The surface our binder covers has two parts: a helix displaying valines and a methionine, with lysines near either end, and the edge of a neighboring β-sheet. It belongs to bacterial cyclic pyranopterin monophosphate synthase.

Here is the target: MLTHFNEQQRARMVDVSHKEPTERTAVAKSRVVMKPATLQTIEQGKISKGDVLAVAQVAGVMAAKKTSELIPMCHPIFTTGVDLAFEKTADDTIEIKATVKTVGVTGVEMEALTAATAAALTIYDMCKSVDPDMVIGPTYLVRKTGGKSGDYVRTPEKG

And here is the starting minibinder, 65 residues long: VDRLGYGSFGGLMTDEDFLALIRRLERQYAENAAAGLPDPAFDRRMARELREAARWVERLILARR

Structure prediction before any mutation:
């Protein structure tokens, strides 16, 4: 039986019934580029829709936990930990780092990517009335560990 | 690189930590709505959505027992 084929065959979930549970971790990043004035407004807590980063944190964690509802080929997963970190990396840029952990038979890279993306979308949504030109991205996997096929670590790019 | 004050809570957030965060935000929006600032209809809606999220997380916690 073939899985993930796109040559006139339907997508199928990978059968994981034989795998042993392990601790699995994934880290993903995204970012939002905005006007420096918009970032200052977020820092000062003056966005009219409230605490932007706290709401983005909630959205990211919810998205990680609901990833199988959005990505049809992902198995439902009980996450044992989720972290969203926000950093100002330039006067116009908020970087988002999502870390997801589980004990299970499948990795959590999709959960980490979804969390980072949902947090970025939430920042955009709450600030779009004052800065519709914000840019989300790139979004990418930084690291995953705990699978039997070995770890993934993204090679850093300069800059 | 400046941290923005949100992120790790001494490690990864458990479901119980997350529930506490949601409940804190719900209270903030409910208090803003009661004070009439700045948009009480929006603040009431946000508080309601955060309440529903809290209920969902409570069900996750119960399901793990």
């Amino acid at each position: 039986m073939l899985t993930h084929f796109n040559e006139q065959q339907r997508a199928r979930m990978v059968d994981v019934s034989h795998k042993e549970p392990t601790e699995r971790t994934a880290v993903a990043k995204s970012r939002v580029v905005m006007k420096p004035a918009t970032l200052q407004t977020i820092e000062q807590g003056k966005i009219s829709k409230g605490d932007v980063l706290a709401v983005a944190q909630v959205a990211g964690v919810m998205a990680a936990k609901k990833t199988s509802e959005l990505i049809p080929m992902c198995h439902p997963i009980f996450t044992t930990g989720v972290d969203l970190a926000f950093e100002k990396t330039a006067d116009d840029t908020i970087e988002i780092k999502a870390t997801v952990k589980t004990v299970g038979v499948t990795g959590v890279e999709m959960e980490a990517l979804t969390a980072a993306t949902a947090a970025a979308l939430t920042i955009y949504d709450m600030c779009k009335s004052v800065d519709p030109d914000m840019v989300i991205g790139p979004t990418y996997l930084v690291r995953k560990t705990g699978g039997k096929s070995g770890d993934y670590v993204r090679t850093p790019e300069k800059g | 690189v400046d941290r923005l004050g949100y992120g790790s809570f001494g490690g990864l957030m458990t479901d119980e930590d997350f529930l506490a965060l949601i409940r804190r935000l719900e209270r903030q929006y409910a208090e803003n709505a009661a004070a009439g600032l700045p948009d009480p209809a929006f603040d009431r809606r946000m508080a309601r959505e955060l309440r529903e999220a809290a209920r969902w997380v409570e069900r996750l916690i119960l399901a793990r027992r």

The binder lays an opening loop along the sheet and sets two helices against the target's helix. None of these binders has been made or tested; every structure and outcome we discuss is computed. Each round makes one or two replacements in the best design so far, which we call the template, and is judged against it.

## Round 1: L4E and P38Y

We begin with L4E and P38Y, a pair computed to be unfavorable. Binder Leu4 nestles among target residues including Leu53, Phe86 and Ile94, and shares a backbone hydrogen bond with Phe86. Glutamate holds none of this, and the binder's first two residues also let go. The new tyrosine rests on target Ser48, which proline only grazes. The likelier culprit is charge in a greasy site, though the replacements are not separated.

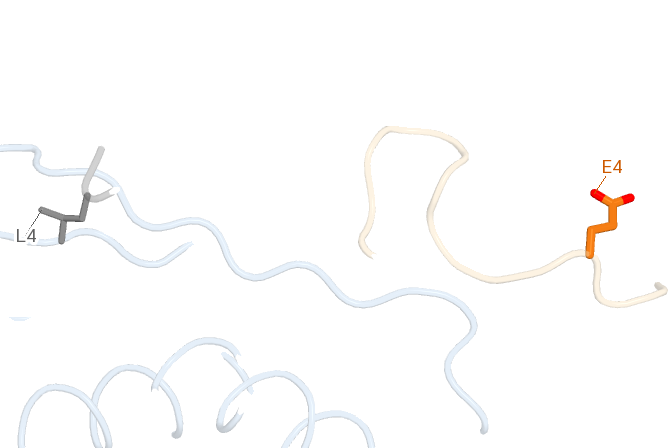
L4E, with the old binder overlaid on the new pose and no target residue near enough to draw; close-ups show old side chains gray, new ones orange and target residues blue. Here and below, any dashes link polar atoms that lie close in one sampled model; only those that persist from model to model count as bonds in the text.

## Round 2: A53Y

A53Y is computed to be favorable. In the binder's second helix, Ala53 reaches only target Met62, whereas tyrosine reaches Val58 as well. The larger side chain plausibly covers more of this nonpolar patch. We carry it into the template.

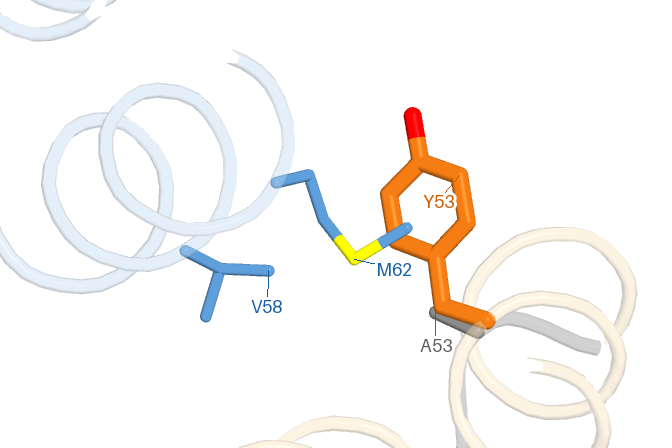
A53Y beside target Val58 and Met62.

## Round 3: D15F and F42Y

Together, D15F and F42Y are computed to be strongly unfavorable. In the template, binder Asp15 forms a salt bridge with target Lys65, and binder Phe42 leans on target Lys49. The variant cannot be placed reliably. Phenylalanine cannot supply that bridge, which may matter, but either replacement could contribute.

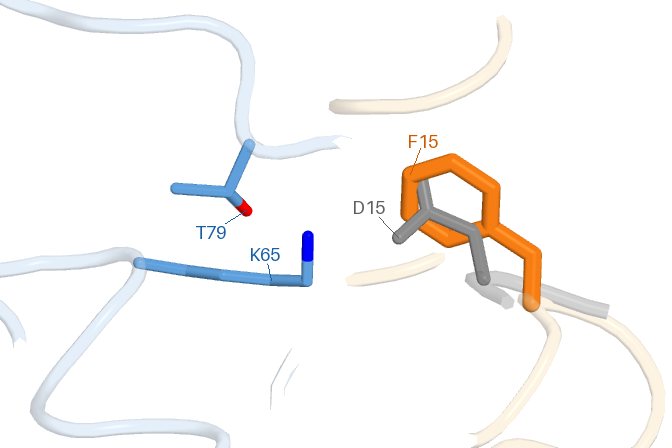
D15F with target Lys65 and Thr79.

## Round 4: L12E

Next is L12E, and the computed effect is unfavorable. Leu12, in the binder's loop, lies across target Gly81, Val82, Asp83, Thr99 and Lys101. Glutamate retains only the lysine, forming a salt bridge with it. Apparently that charge pair does not repay the lost coverage of the sheet.

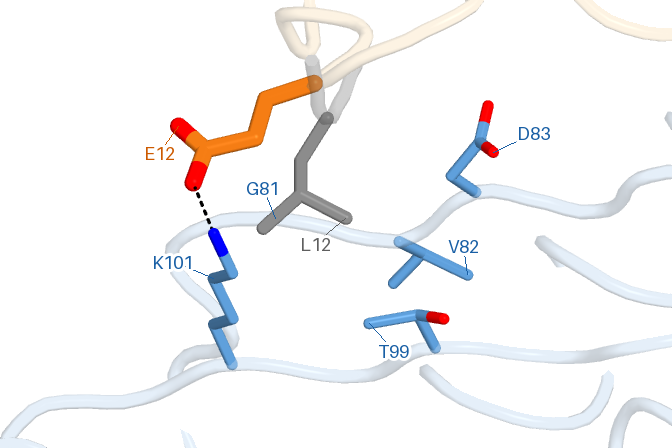
L12E with target Gly81, Val82, Asp83, Thr99 and Lys101.

## Round 5: P38S

P38S comes out about neutral, so the template stays. In the loop between the binder's helices, proline and serine alike just brush target Ser48, suggesting little is at stake here. Binder Tyr6 also slips off target Ala54 and Phe86, at no evident cost.

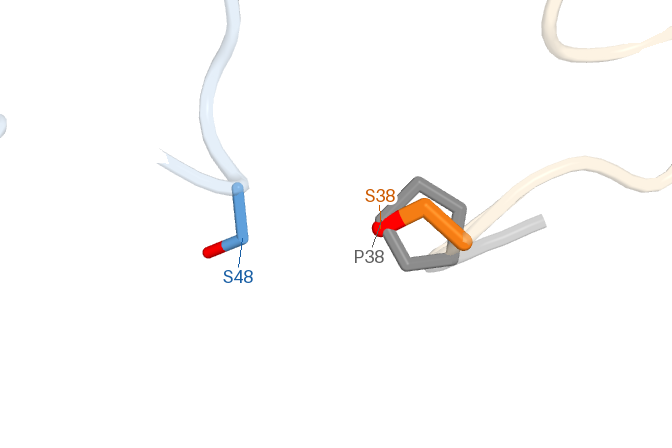
P38S near target Ser48.

## Round 6: Y6R

With Y6R, we compute essentially no change and keep the template. Binder Tyr6 hydrogen-bonds to target Asp51 and contacts Leu53, Ala54 and Phe86, while arginine merely skims Phe86. Those tyrosine contacts seem to contribute less than their appearance suggests.

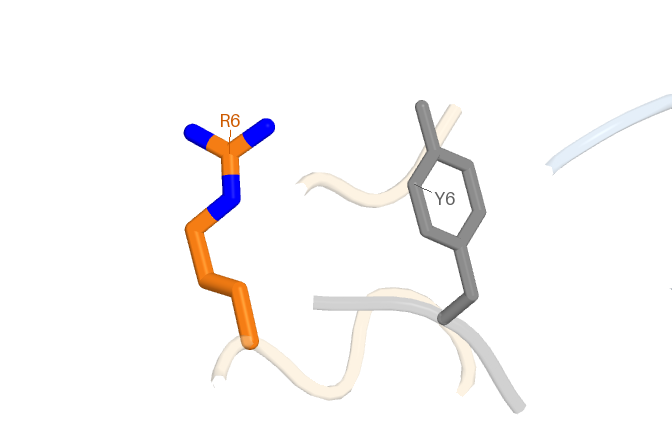
Y6R, with the old binder overlaid on the new pose and no target residue near enough to draw.

## Round 7: Y53F

Y53F is computed to be highly unfavorable. Binder Tyr53 sits against target Val58 and Met62, but without its hydroxyl the binder has no dependable placement. The contacts do not explain this: the hydroxyl shows no hydrogen bond to the target, and even alanine here allows a modelled complex.

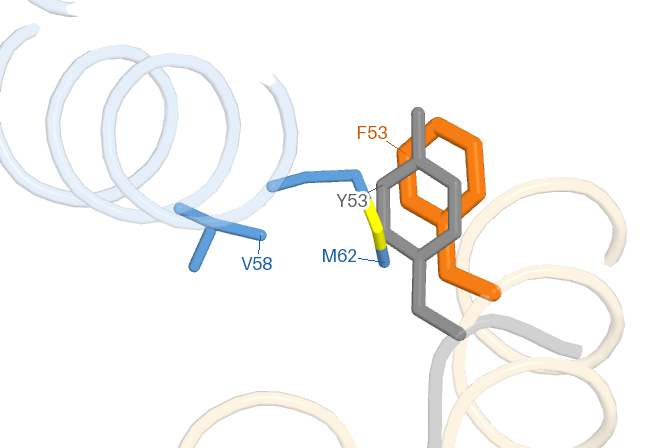
Y53F beside target Val58 and Met62.

## Round 8: R64L

The computed effect of R64L is roughly neutral, and we leave it behind. Near the end of the binder's second helix, either side chain lies against target Phe78, so that contact probably needs no charge. Meanwhile, binder Tyr6 loses its hydrogen bond to target Asp51 and its contacts with Leu53 and Ala54.

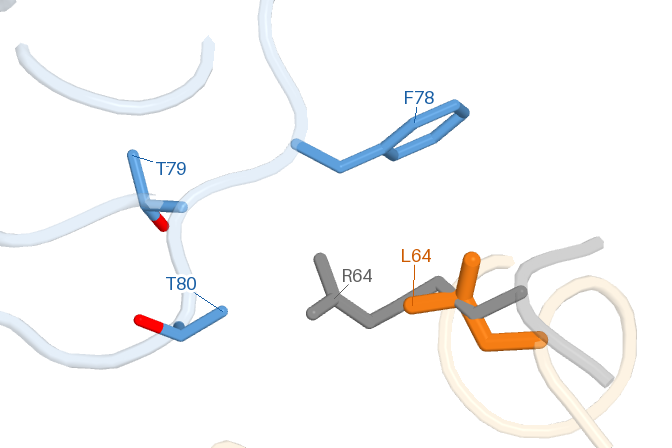
R64L with target Phe78, Thr79 and Thr80.

## Round 9: I22Q

For I22Q, the prediction is strongly unfavorable. Ile22, in the binder's first helix, makes only glancing contact with target Val58, yet glutamine leaves the binding arrangement uncertain. So light a contact hardly explains this; perhaps isoleucine helps hold the binder's own helices together.

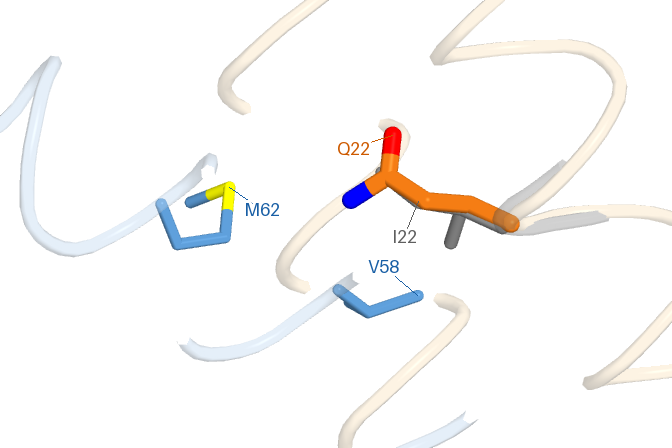
I22Q near target Val58 and Met62.

## Round 10: M13F and Y29R

Combining M13F with Y29R is computed to be very unfavorable. Binder Met13 touches target Gln57 and pairs its backbone with Val82. Binder Tyr29 hydrogen-bonds to the backbone of target Lys49 and covers Gly50 and Val55. No trustworthy complex emerges for the variant, and we cannot say which replacement is responsible.

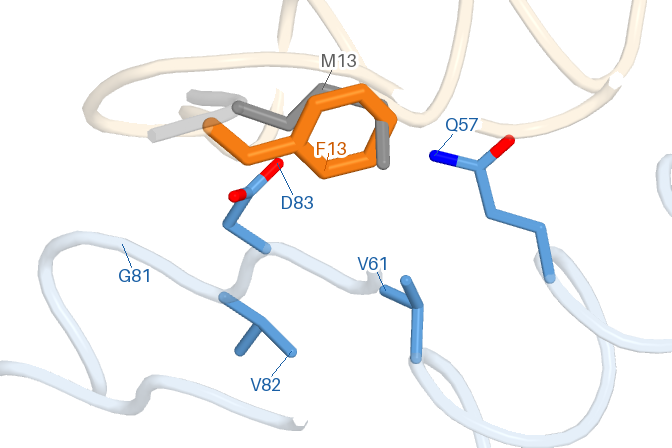
M13F with target Gln57, Val61, Gly81, Val82 and Asp83.

## Round 11: G5F and M13Y

Now take G5F with M13Y, computed to be unfavorable. At binder position 5, phenylalanine scarcely reaches target Phe86, just like glycine. Binder Tyr13 keeps methionine's contacts and adds a hydrogen bond to target Gln57. However, binder Leu4 loses target Glu87, and binder Tyr6 loses target Ala54. The added bulk may unsettle the loop.

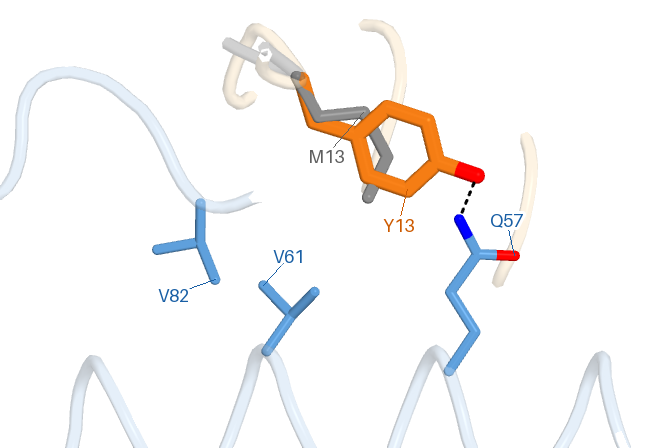
M13Y with target Gln57, Val61 and Val82.

## Round 12: R3E and F18Y

R3E plus F18Y is computed to be sharply unfavorable. Binder position 3 stays at the fringe of the target's sheet. Binder Tyr18 keeps phenylalanine's contacts with target Val58, Val61 and Met62, adds Lys65, and hydrogen-bonds to the backbone of Val58 and Met62. Those gains do not explain the result. Burying a hydroxyl could be costly, as could reversing the loop's charge near target Glu87.

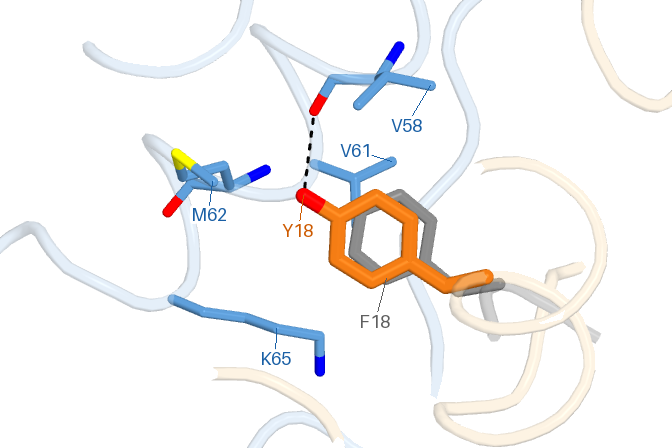
F18Y against target Val58, Val61, Met62 and Lys65.

## Round 13: D2E and D15T

D2E and D15T give a strongly unfavorable prediction. The template has a backbone hydrogen bond between binder Asp2 and target Lys88, plus the bridge from binder Asp15 to target Lys65. The variant's position is unresolved. Threonine lacks the charge for that bridge, a plausible cause that this pair cannot isolate.

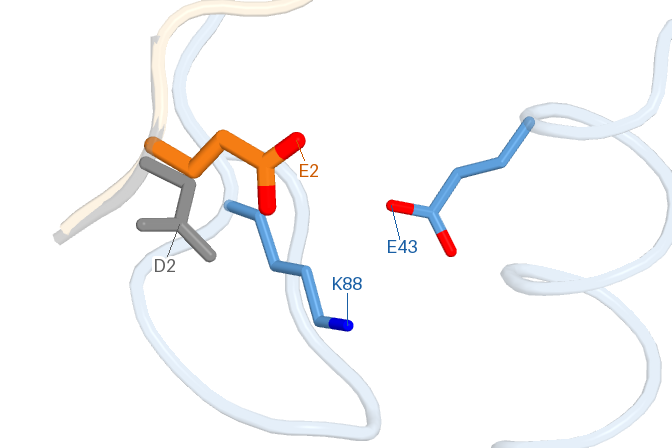
D2E with target Glu43 and Lys88.

## Round 14: L12D

L12D is computed to be unfavorable. Like glutamate, aspartate at binder position 12 bridges to target Lys101 while surrendering leucine's contacts with Gly81, Val82, Asp83 and Thr99. Both acids suggest that this patch prefers broad nonpolar contact.

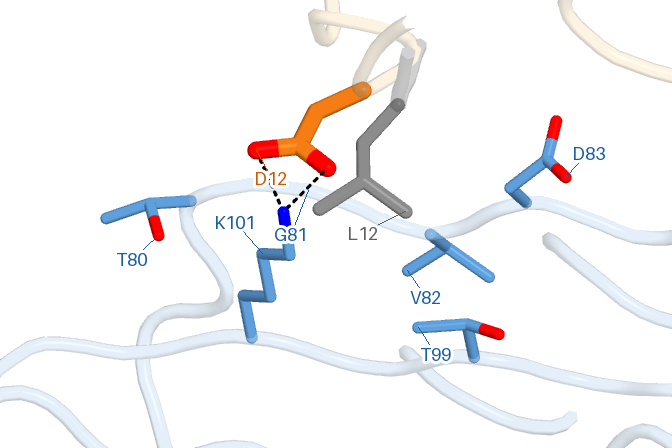
L12D with target Thr80 through Asp83, Thr99 and Lys101.

## Round 15: F18S

We turn to F18S, computed to be highly unfavorable. Binder Phe18 spreads over target Val58, Val61 and Met62; with serine, the binder finds no convincing position. A small polar side chain presumably leaves the hydrophobic center of the interface unfilled.

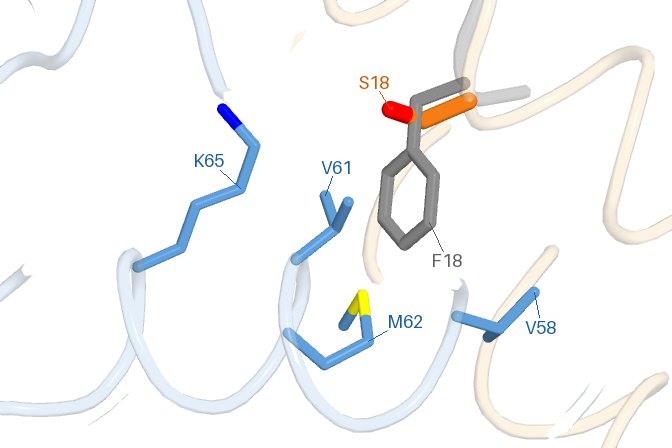
F18S with target Val58, Val61, Met62 and Lys65.

## Round 16: L4M and L50R

For L4M with L50R, the computed outcome is very unfavorable. Binder Leu4 fits against target Leu53, Phe86 and Ile94, while binder Leu50 lightly touches target Val58. The variant's complex is too uncertain to read contacts from. Arginine may bring charge too near the hydrophobic core, though methionine could also fit poorly.

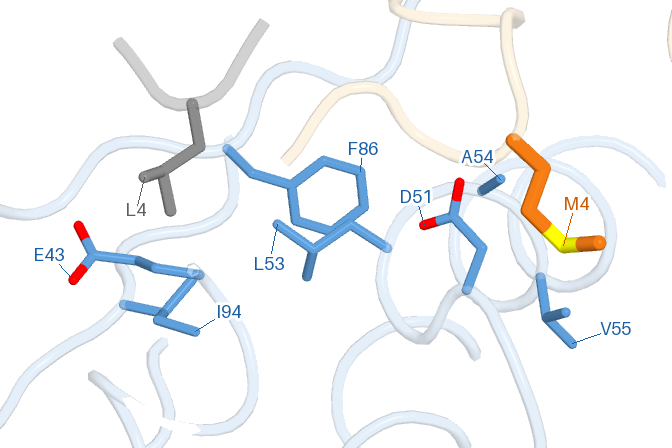
L4M, with the variant overlaid on the earlier design's pose, among target residues including Leu53, Phe86 and Ile94.

## Round 17: D2N and N32R

D2N and N32R together are computed to be strongly favorable. Binder Asn2 gives up aspartate's backbone bond to target Lys88 and only brushes that strand. In the binder's first helix, Asn32 has no lasting target contact, but arginine hydrogen-bonds to the backbone of target Ser48. Binder Tyr29 also gains a bond to the backbone of target Asp51. Arginine's reach may secure this target loop, although the credit belongs to the pair. Both enter the template.

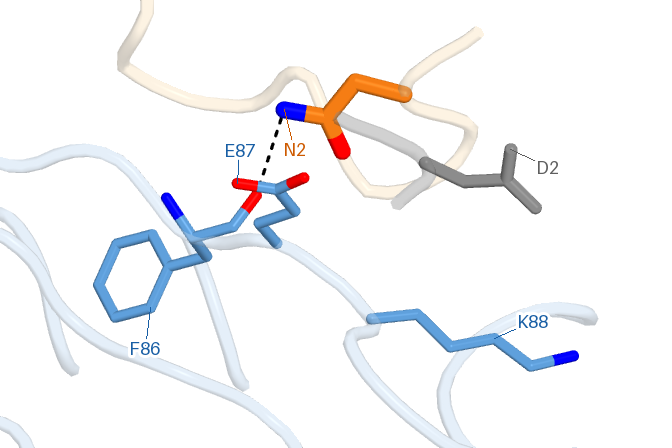
D2N alongside target Phe86, Glu87 and Lys88.

## Round 18: N2M and R32L

N2M with R32L is computed to be strongly unfavorable. Binder Met2 recovers the backbone bond to target Lys88. Binder Leu32, however, loses arginine's bond to target Ser48, and binder Tyr29 no longer rests against target Lys49. This suggests that holding the target's loop matters more, though again both positions change together.

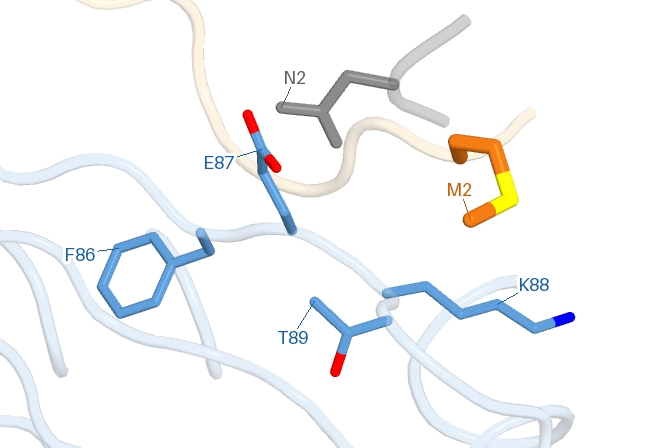
N2M alongside target Phe86, Glu87, Lys88 and Thr89.

## Round 19: D15G

On its own, D15G is computed to be highly unfavorable. Glycine loses the salt bridge to target Lys65, and the effects spread: binder Leu12 leaves target Thr99, binder Met13 loses its backbone bond to target Val82, and binder Phe18 leaves target Lys65. A new backbone bond between binder Tyr6 and target Phe86 does not compensate. Aspartate probably anchors this region, and glycine may also loosen the helix.

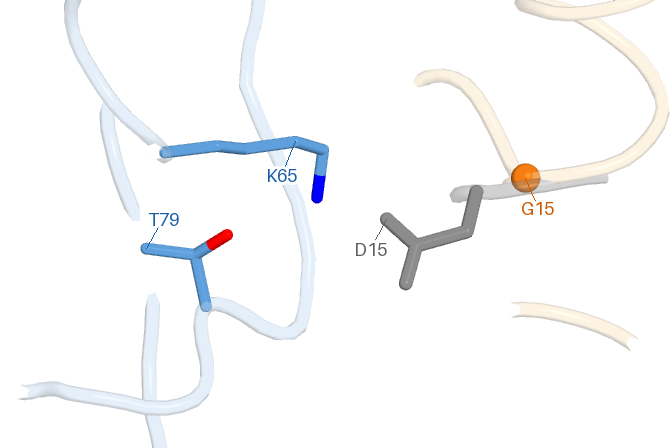
D15G with target Lys65 and Thr79.

## What this target wants

The best design is the template from round 17, carrying D2N, N32R and A53Y. It is computed to be far more favorable than the start, and its interface is predicted with confidence.

Here is its sequence: VNRLGYGSFGGLMTDEDFLALIRRLERQYAERAAAGLPDPAFDRRMARELREYARWVERLILARR

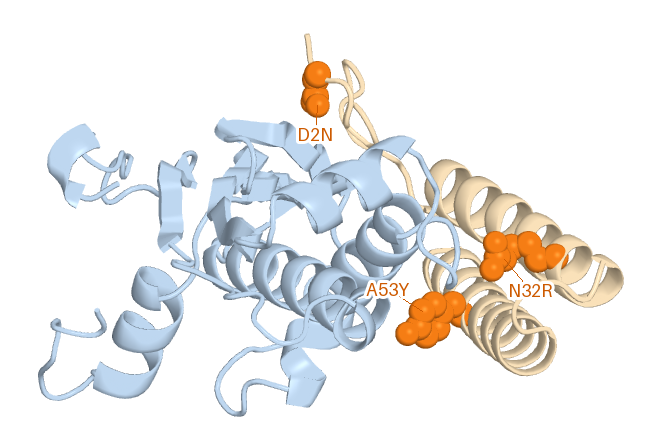
The whole final complex, with the target pale blue, the binder pale orange and side chains that differ from the start as orange spheres.

The predictions favor a hydrophobic center, with binder Phe18 and Tyr53 over target Val58 and Met62, and binder Ile22 alongside. Along the sheet, they favor leucines at binder positions 4 and 12. At the edges, they favor polar anchors: binder Asp15 paired with target Lys65, and binder Tyr29 and Arg32 bonded to the backbone of the target loop from Ser48 to Asp51. The support for Leu4, Tyr29 and Arg32 comes only from paired replacements, with Asn2 accompanying the arginine.

Binder positions 6, 38 and 64 tolerate the single replacements tried. Elsewhere in the binder, the predictions argue against acids at the two loop leucines, polar residues in place of Phe18 or Ile22, and removing the charge at position 15. They also caution us against treating phenylalanine and tyrosine as interchangeable, or assuming that an extra hydrogen bond or salt bridge makes a better design.